A binder for this site on the DUF4911 domain-containing protein from unclassified Bdellovibrionales faces a mixed surface. Helices display aromatic and aliphatic side chains beside charged and polar ones, so the chemical problem is to cover the greasy patch without stranding its polar neighbors away from water or a partner.

Target sequence: MVSAIKKIIRVRKEDSAYVYFILESYEGITSYSTLDHRSGALYRDLELSIPPDFLSETEALLERLGDLVHELPAGAGDSAASGSG

Starting minibinder, 81 residues: SVEEARRQFREQARRNLRRLRREIGDPEAFLREVRRLADEPGDRVFERLLDMYSEEEARRLAEILKREFVEVAREILEEEQ

The two are predicted to dock like this:
């Protein structure tokens, strides 16, 4: 079984249409799915499933996207209660 | 920002379409293929946007994306003049 590498990125709602189209163009290299969000959220979290052979290309894309994407730690990136890092 | 997102979208489109341009020398055939390549991603984006936008808004955004993708292809051809 080949394990895909998972990354979670957060995208502002207003940027999402463009980011989705970019990711759809990358479908042969990485896949993504939208995660649940709170009602009224002004962002969307996406889970990327990246085959290991395409990790470098995917990371290069994310780097080019810069501030459009914010990578979150696994497990939803909510740090409210656990301050010591 | 939307402006930065649009810039990145167009930059990625340009990278992909320049590669396609090298594979398809006839400008008319190139544009025909670009229109085909825009439809499927645009339709999939439309479906994804329904979770956060009304159907009317999602359709408008998806159509903008398809149109801009083709527009990048025309820009590539104009640069060759």
């Amino acid at each position: 079984m080949v394990s895909a590498i998972k990354k979670i990125i957060r995208v502002r709602k207003e940027d999402s249409a463009y980011v989705y189209f970019i990711l759809e163009s990358y479908e042969g290299i990485t896949s993504y799915s939208t995660l649940d969000h709170r009602s009224g959220a002004l962002y969307r979290d996406l889970e990327l499933s990246i085959p290991p052979d395409f990790l470098s290309e995917t990371e290069a894309l994310l780097e080019r996207l810069g501030d459009l994407v914010h990578e979150l730690p696994a497990g939803a990136g909510d740090s409210a209660a656990s301050g010591s890092g | 920002s939307v402006e930065e997102a649009r810039r990145q979208f167009r930059e990625q489109a340009r990278r992909n379409l320049r590669r396609l341009r090298r594979e398809i020398g006839d400008p008319e055939a190139f544009l025909r293929e670009v229109r085909r390549l825009a439809d499927e991603p645009g339709d999939r984006v439309f479906e994804r946007l329904l979770d956060m936008y009304s159907e009317e808004e999602a359709r408008r955004l998806a159509e903008i994306l398809k149109r801009e993708f083709v527009e990048v292809a025309r820009e590539i051809l104009e640069e060759e003049q």

All structures and effects on binding described here are computed, and none has been tested by experiment.

In the starting design, the binder's first helix lies against target Tyr18, Phe21, Ile22 and Leu68. Its second covers target Tyr20, Phe21 and Glu24, and its third reaches target Ala17, Tyr18 and Phe21. Each variant is made from, and compared with, the baseline, meaning the best design so far.

## Variant 1: Positions 4 and 9

Editing binder Glu4 to Arg and Phe9 to Met leaves the predicted likelihood of binding about the same. Arg4 keeps the contact with target Leu68 and adds a salt bridge to Asp67, while Met9 meets the same three target residues as phenylalanine. Losses elsewhere, including the hydrogen bond from binder Gln8 to the backbone of target Arg64, may offset the new ion pair. Neither edit is kept.

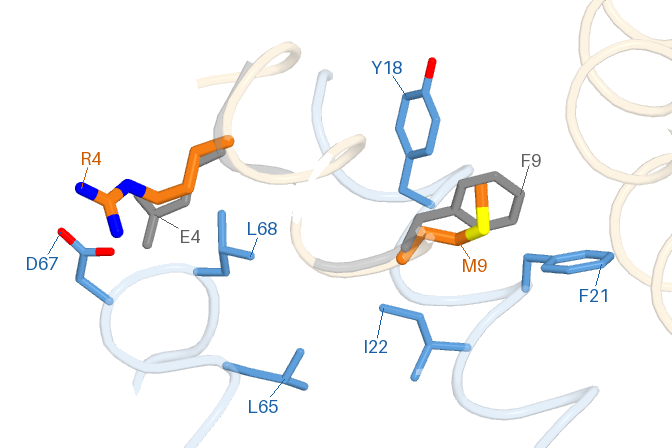
Phe9 to Met and Glu4 to Arg, with old side chains gray, new ones orange, and target residues, including Tyr18, Phe21, Ile22, Asp67 and Leu68, blue. Throughout, dashed lines are the polar contacts of just the one model drawn; the description keeps to bonds found in a majority of the models.

## Variant 2: Positions 9 and 61

With Phe9 to Leu and Leu61 to Ile, the binder is more likely to bind, by the model. Leu9 retains the contacts with target Tyr18, Phe21 and Ile22, and position 61 still only grazes target Ala17. Elsewhere, binder Arg44 gains a salt bridge to target Glu24, while binder Met52 and Tyr53 lose some packing. The smaller leucine may let the helices settle differently, but the credit cannot be divided between the edits. Both enter the baseline.

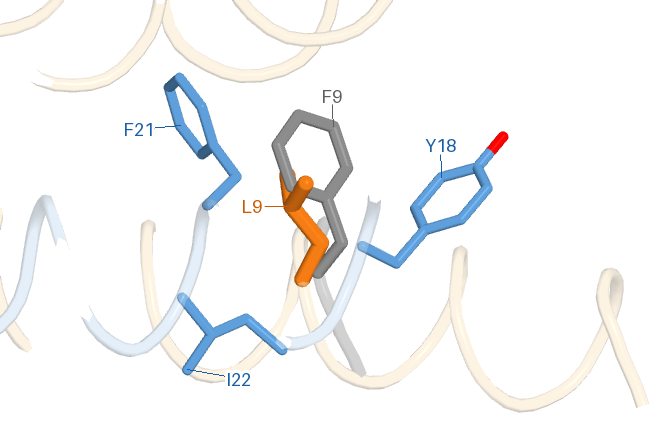
Phe9 to Leu beside target Tyr18, Phe21 and Ile22.

## Variant 3: Position 69

Binder Phe69 to Tyr makes binding far less likely in the model. Phenylalanine rests against target Phe21, whereas the variant has no reliable placement on the target. A hydroxyl can be costly to bury, but there are no new contacts to show whether that applies here. Phe69 stays.

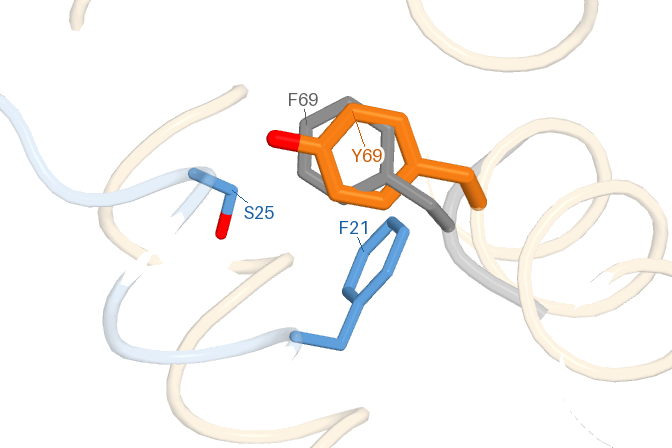
Phe69 to Tyr, laid onto the earlier pose, with target Phe21 and Ser25.

## Variant 4: Position 16

The model finds the binder far less likely to bind after Asn16 to Leu. Asparagine only brushes target Ser25 and Tyr26, and the leucine variant cannot be positioned with confidence. Such marginal contacts do not explain so large a drop. The edit is discarded.

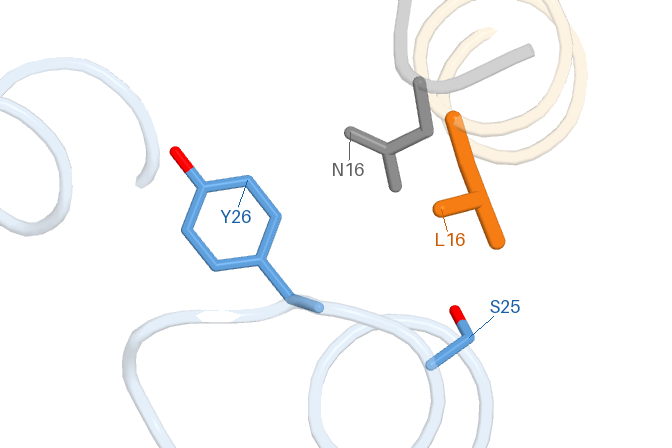
Asn16 to Leu, superimposed on the earlier pose, near target Ser25 and Tyr26.

## Variant 5: Position 44

Changing binder Arg44 to His sharply lowers the computed likelihood of binding. Arginine lies against target Glu24 and forms a salt bridge with it; with histidine, no dependable complex emerges. Shorter and mostly uncharged at neutral pH, histidine probably cannot sustain that pairing. The baseline keeps Arg44.

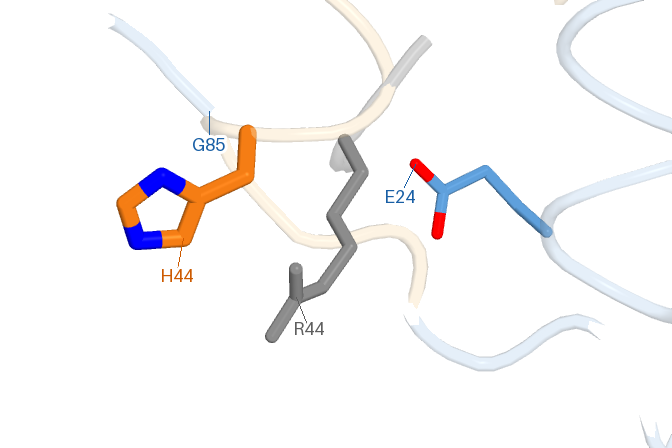
Arg44 to His, laid onto the earlier pose, with target Glu24 and Gly85.

## Variant 6: Position 6

Arg6 to Tyr gives a binder predicted to be far less likely to bind. Arginine leans on target Tyr18, but tyrosine finds no lasting contact. The binder shifts, and its Asp51 loses a salt bridge to target Arg44. A rigid ring may be unable to follow the surface as the flexible arginine does, and the edit is dropped.

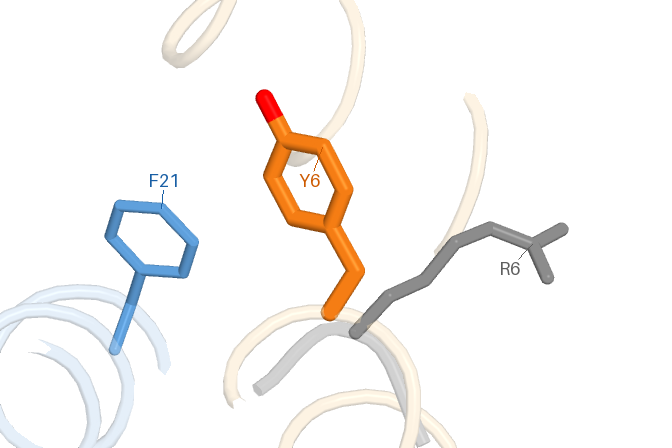
Arg6 to Tyr near target Phe21, with the old binder laid onto the new pose.

## Variant 7: Positions 16 and 19

Together, binder Asn16 to Val and Arg19 to Lys make modeled binding much less likely. Previously, Asn16 sits at the edge of the interface and Arg19 pairs with target Glu57. The variant docks differently, with Val16 on target Ala17, Tyr20 and Phe21, and Lys19 paired with target Glu24. These contacts belong to another arrangement, so they are not simple additions to the old interface. Neither edit can be blamed alone, and neither is retained.

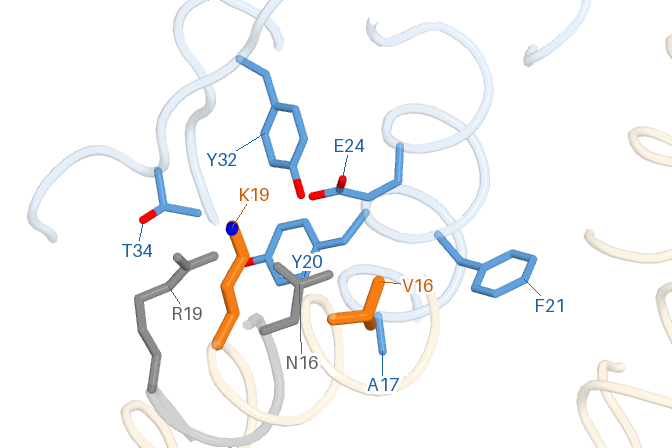
Arg19 to Lys and Asn16 to Val, with the old binder laid onto the new pose, beside target Ala17, Tyr20, Phe21, Glu24, Tyr32 and Thr34.

## Variant 8: Position 61

After binder Ile61 to Gly, binding is far less likely by the model's estimate. The faint contact with target Ala17 disappears, and binder Leu49 loses its packing against target Tyr20. Glycine removes bulk and favors helices poorly, so isoleucine may matter mainly as support for the binder's own structure. Ile61 remains.

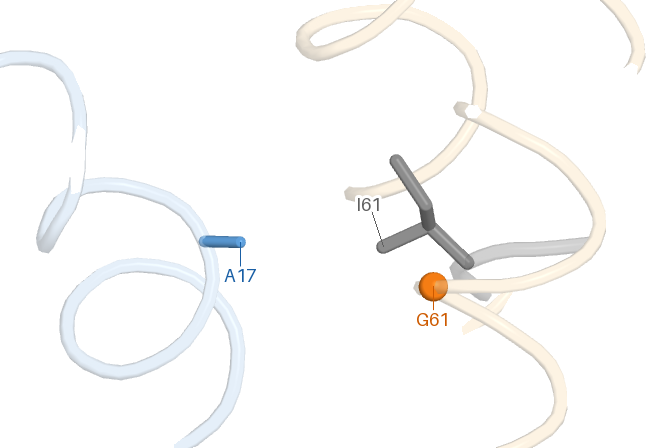
Ile61 to Gly near target Ala17.

## Variant 9: Position 5

Binder Ala5 to Val greatly reduces the predicted chance of binding. Alanine nestles among target Asp15, Tyr18 and Leu68, whereas valine holds no consistent contact. The binder moves, and its Val2 loses a backbone hydrogen bond to target Asp15. The space appears to fit a methyl group but not a branched side chain, and Ala5 is kept.

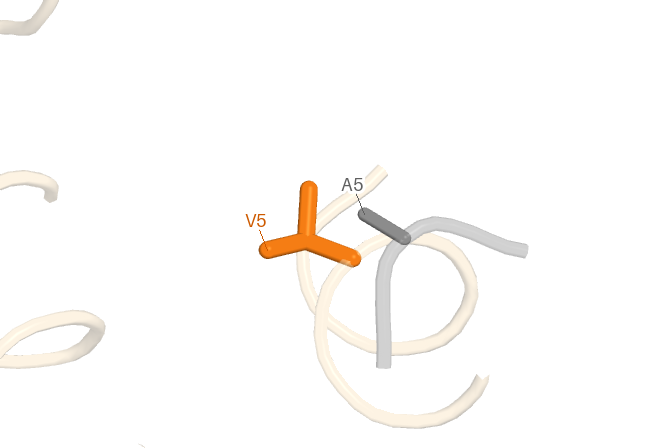
Ala5 to Val, with the old binder laid onto the new pose and no target residue close enough to draw.

## Variant 10: Positions 8 and 12

A binder carrying Gln8 to Asn and Gln12 to Lys is far less likely to bind, according to the model. Both glutamines hydrogen-bond to target Arg64, and between them they cover target Ile22, Leu61, Leu65 and Leu68. The variant yields no trustworthy pose. Asparagine may be too short, or lysine may repel target Arg64, but the effects are not separated. Both glutamines stay.

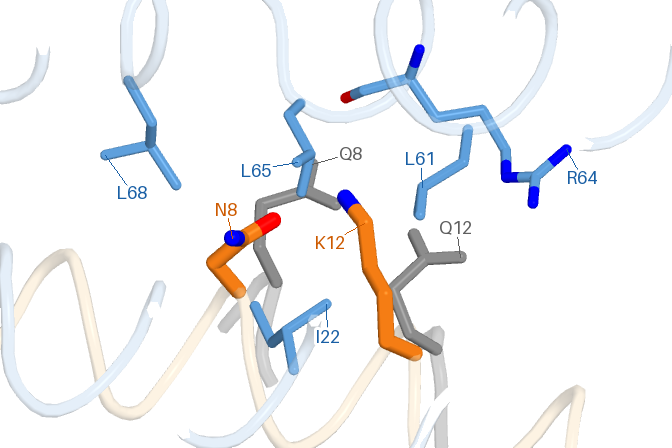
Gln12 to Lys and Gln8 to Asn, placed on the earlier pose, with target Ile22, Leu61, Arg64, Leu65 and Leu68.

## Variant 11: Position 41

The model rates binding as more likely with binder Pro41 to Arg. Arginine preserves proline's packing against target Phe21, Glu24 and Ser25 and adds a hydrogen bond to Ser25. Binder Arg44 also gains a salt bridge to target Glu27, although binder Glu40 now lies near that like charge and binder Asp51 loses its salt bridge. A long, positive hydrogen-bond donor plausibly suits this acidic rim. Arg41 joins the baseline.

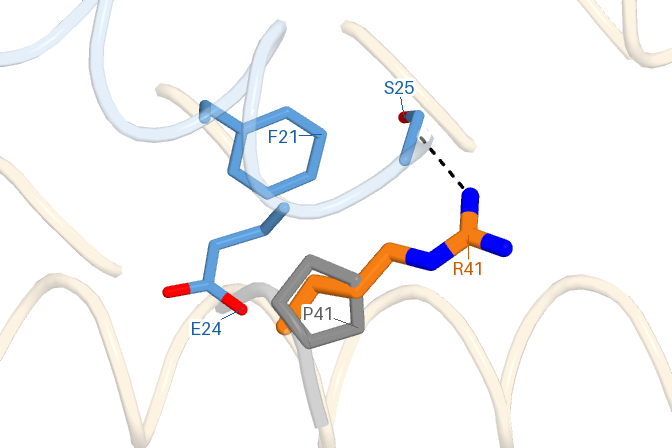
Pro41 to Arg beside target Phe21, Glu24 and Ser25.

## Variant 12: Position 8

Binder Gln8 to Arg makes little difference to the modeled likelihood of binding. Arginine reproduces the hydrogen bond to the backbone of target Arg64 and the packing against target Leu65 and Leu68, suggesting that reach and a donor group are what count. Meanwhile, target Ser25 switches its hydrogen bond from binder Arg41 to binder Asn16. The baseline is unchanged.

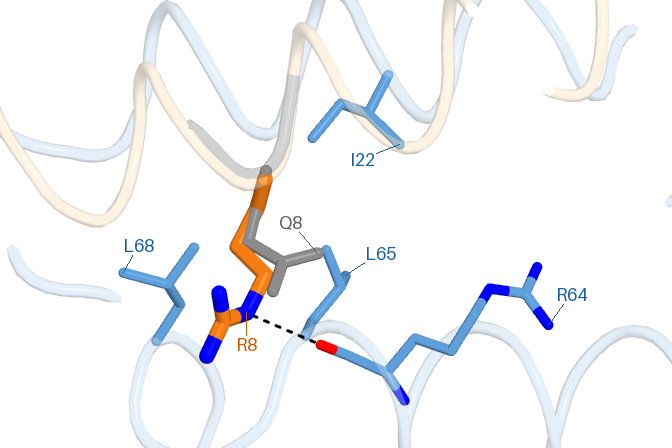
Gln8 to Arg with target Ile22, Arg64, Leu65 and Leu68.

## Variant 13: Position 16

On the baseline containing Arg41, binder Asn16 to Leu leaves binding about as likely as before, by the model. Leucine turns a glancing contact with target Ser25 into packing against Ser25 and Tyr26, without evident benefit, and is not adopted. The same edit fares very poorly in variant 4, so Arg41 may make the interface more tolerant.

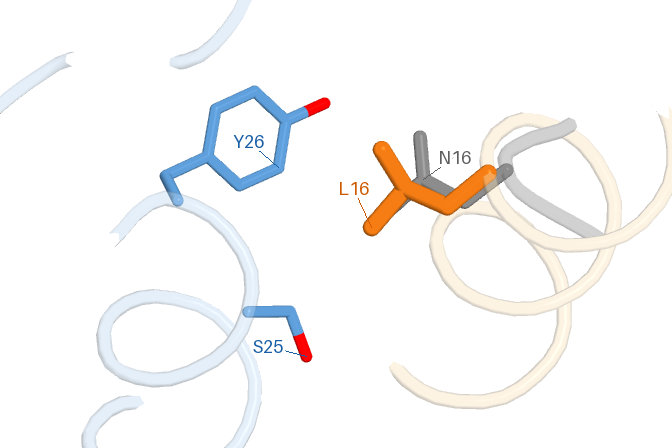
Asn16 to Leu beside target Ser25 and Tyr26.

## Variant 14: Positions 9 and 41

Reverting binder Leu9 to Phe and Arg41 to Pro makes the design less likely to bind in the prediction. Position 9 keeps its three hydrophobic partners, but position 41 loses its packing and hydrogen bond with target Ser25. Binder Arg48 also loses its bond to the backbone of target Tyr32. This agrees with variant 11, though it does not isolate position 9. Neither reversion is kept.

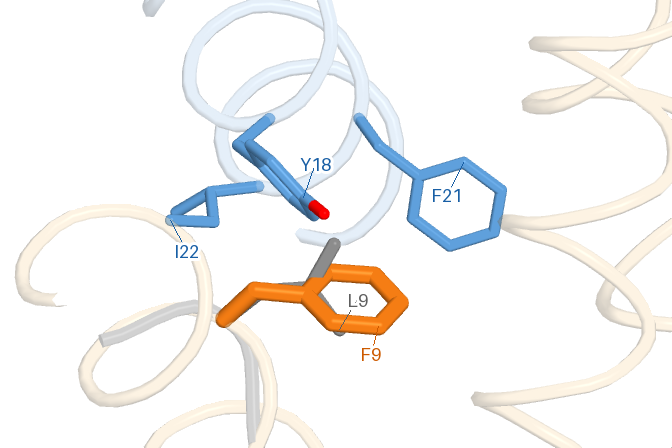
Leu9 to Phe with target Tyr18, Phe21 and Ile22.

## Variant 15: Position 42

By the model, binder Gly42 to Phe lowers the likelihood of binding. Despite its size, phenylalanine only skims target Phe21, as glycine does, while binder Asn16 gains a hydrogen bond to target Ser25. These contacts do not account for the decline. Gly42 stays.

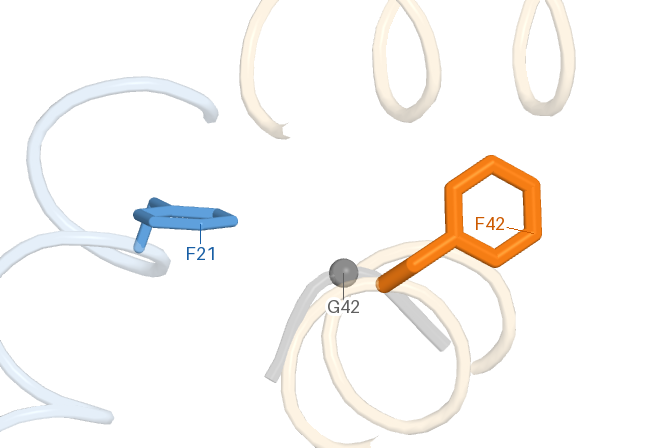
Gly42 to Phe near target Phe21.

## Variant 16: Position 69

With Arg41 present, binder Phe69 to Tyr leaves the computed chance of binding essentially level. Either ring lies against target Phe21, and the baseline keeps phenylalanine. The drop in variant 3 therefore seems to depend on the surrounding design, since the hydroxyl is accommodated here.

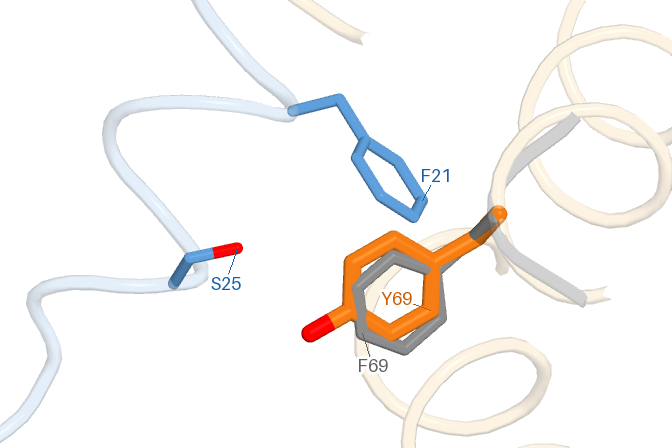
Phe69 to Tyr beside target Phe21 and Ser25.

## What the target asks of a binder

The best design is variant 11, which carries Phe9 to Leu, Leu61 to Ile and Pro41 to Arg. Its interface is confidently predicted, and by the model it is far more likely to bind than the starting design.

Final sequence: SVEEARRQLREQARRNLRRLRREIGDPEAFLREVRRLADERGDRVFERLLDMYSEEEARRIAEILKREFVEVAREILEEEQ

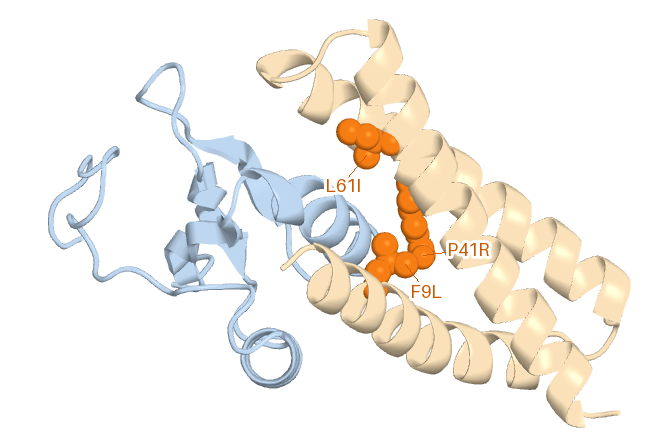
The final complex, with the target pale blue, the binder pale orange and side chains that differ from the start as orange spheres.

The predictions favor a hydrophobic center covering target Ala17, Tyr18, Tyr20, Phe21 and Ile22. Binder Leu9 and Phe69 supply it together with Val45, Leu49 and Leu65, three positions that no variant tests. Along the binder's first helix, the model prefers a small alanine at 5, arginine over tyrosine at 6, and long polar side chains at 8 and 12, with glutamine serving at both. At the acidic rim formed by target Glu24 and Glu27, it favors arginines at binder positions 41 and 44.

The predictions argue against valine at binder position 5, phenylalanine at 42, histidine at 44 and glycine at 61. Leucine at 16 and tyrosine at 69 offer no predicted gain, and are tolerated here only once binder Arg41 is in place.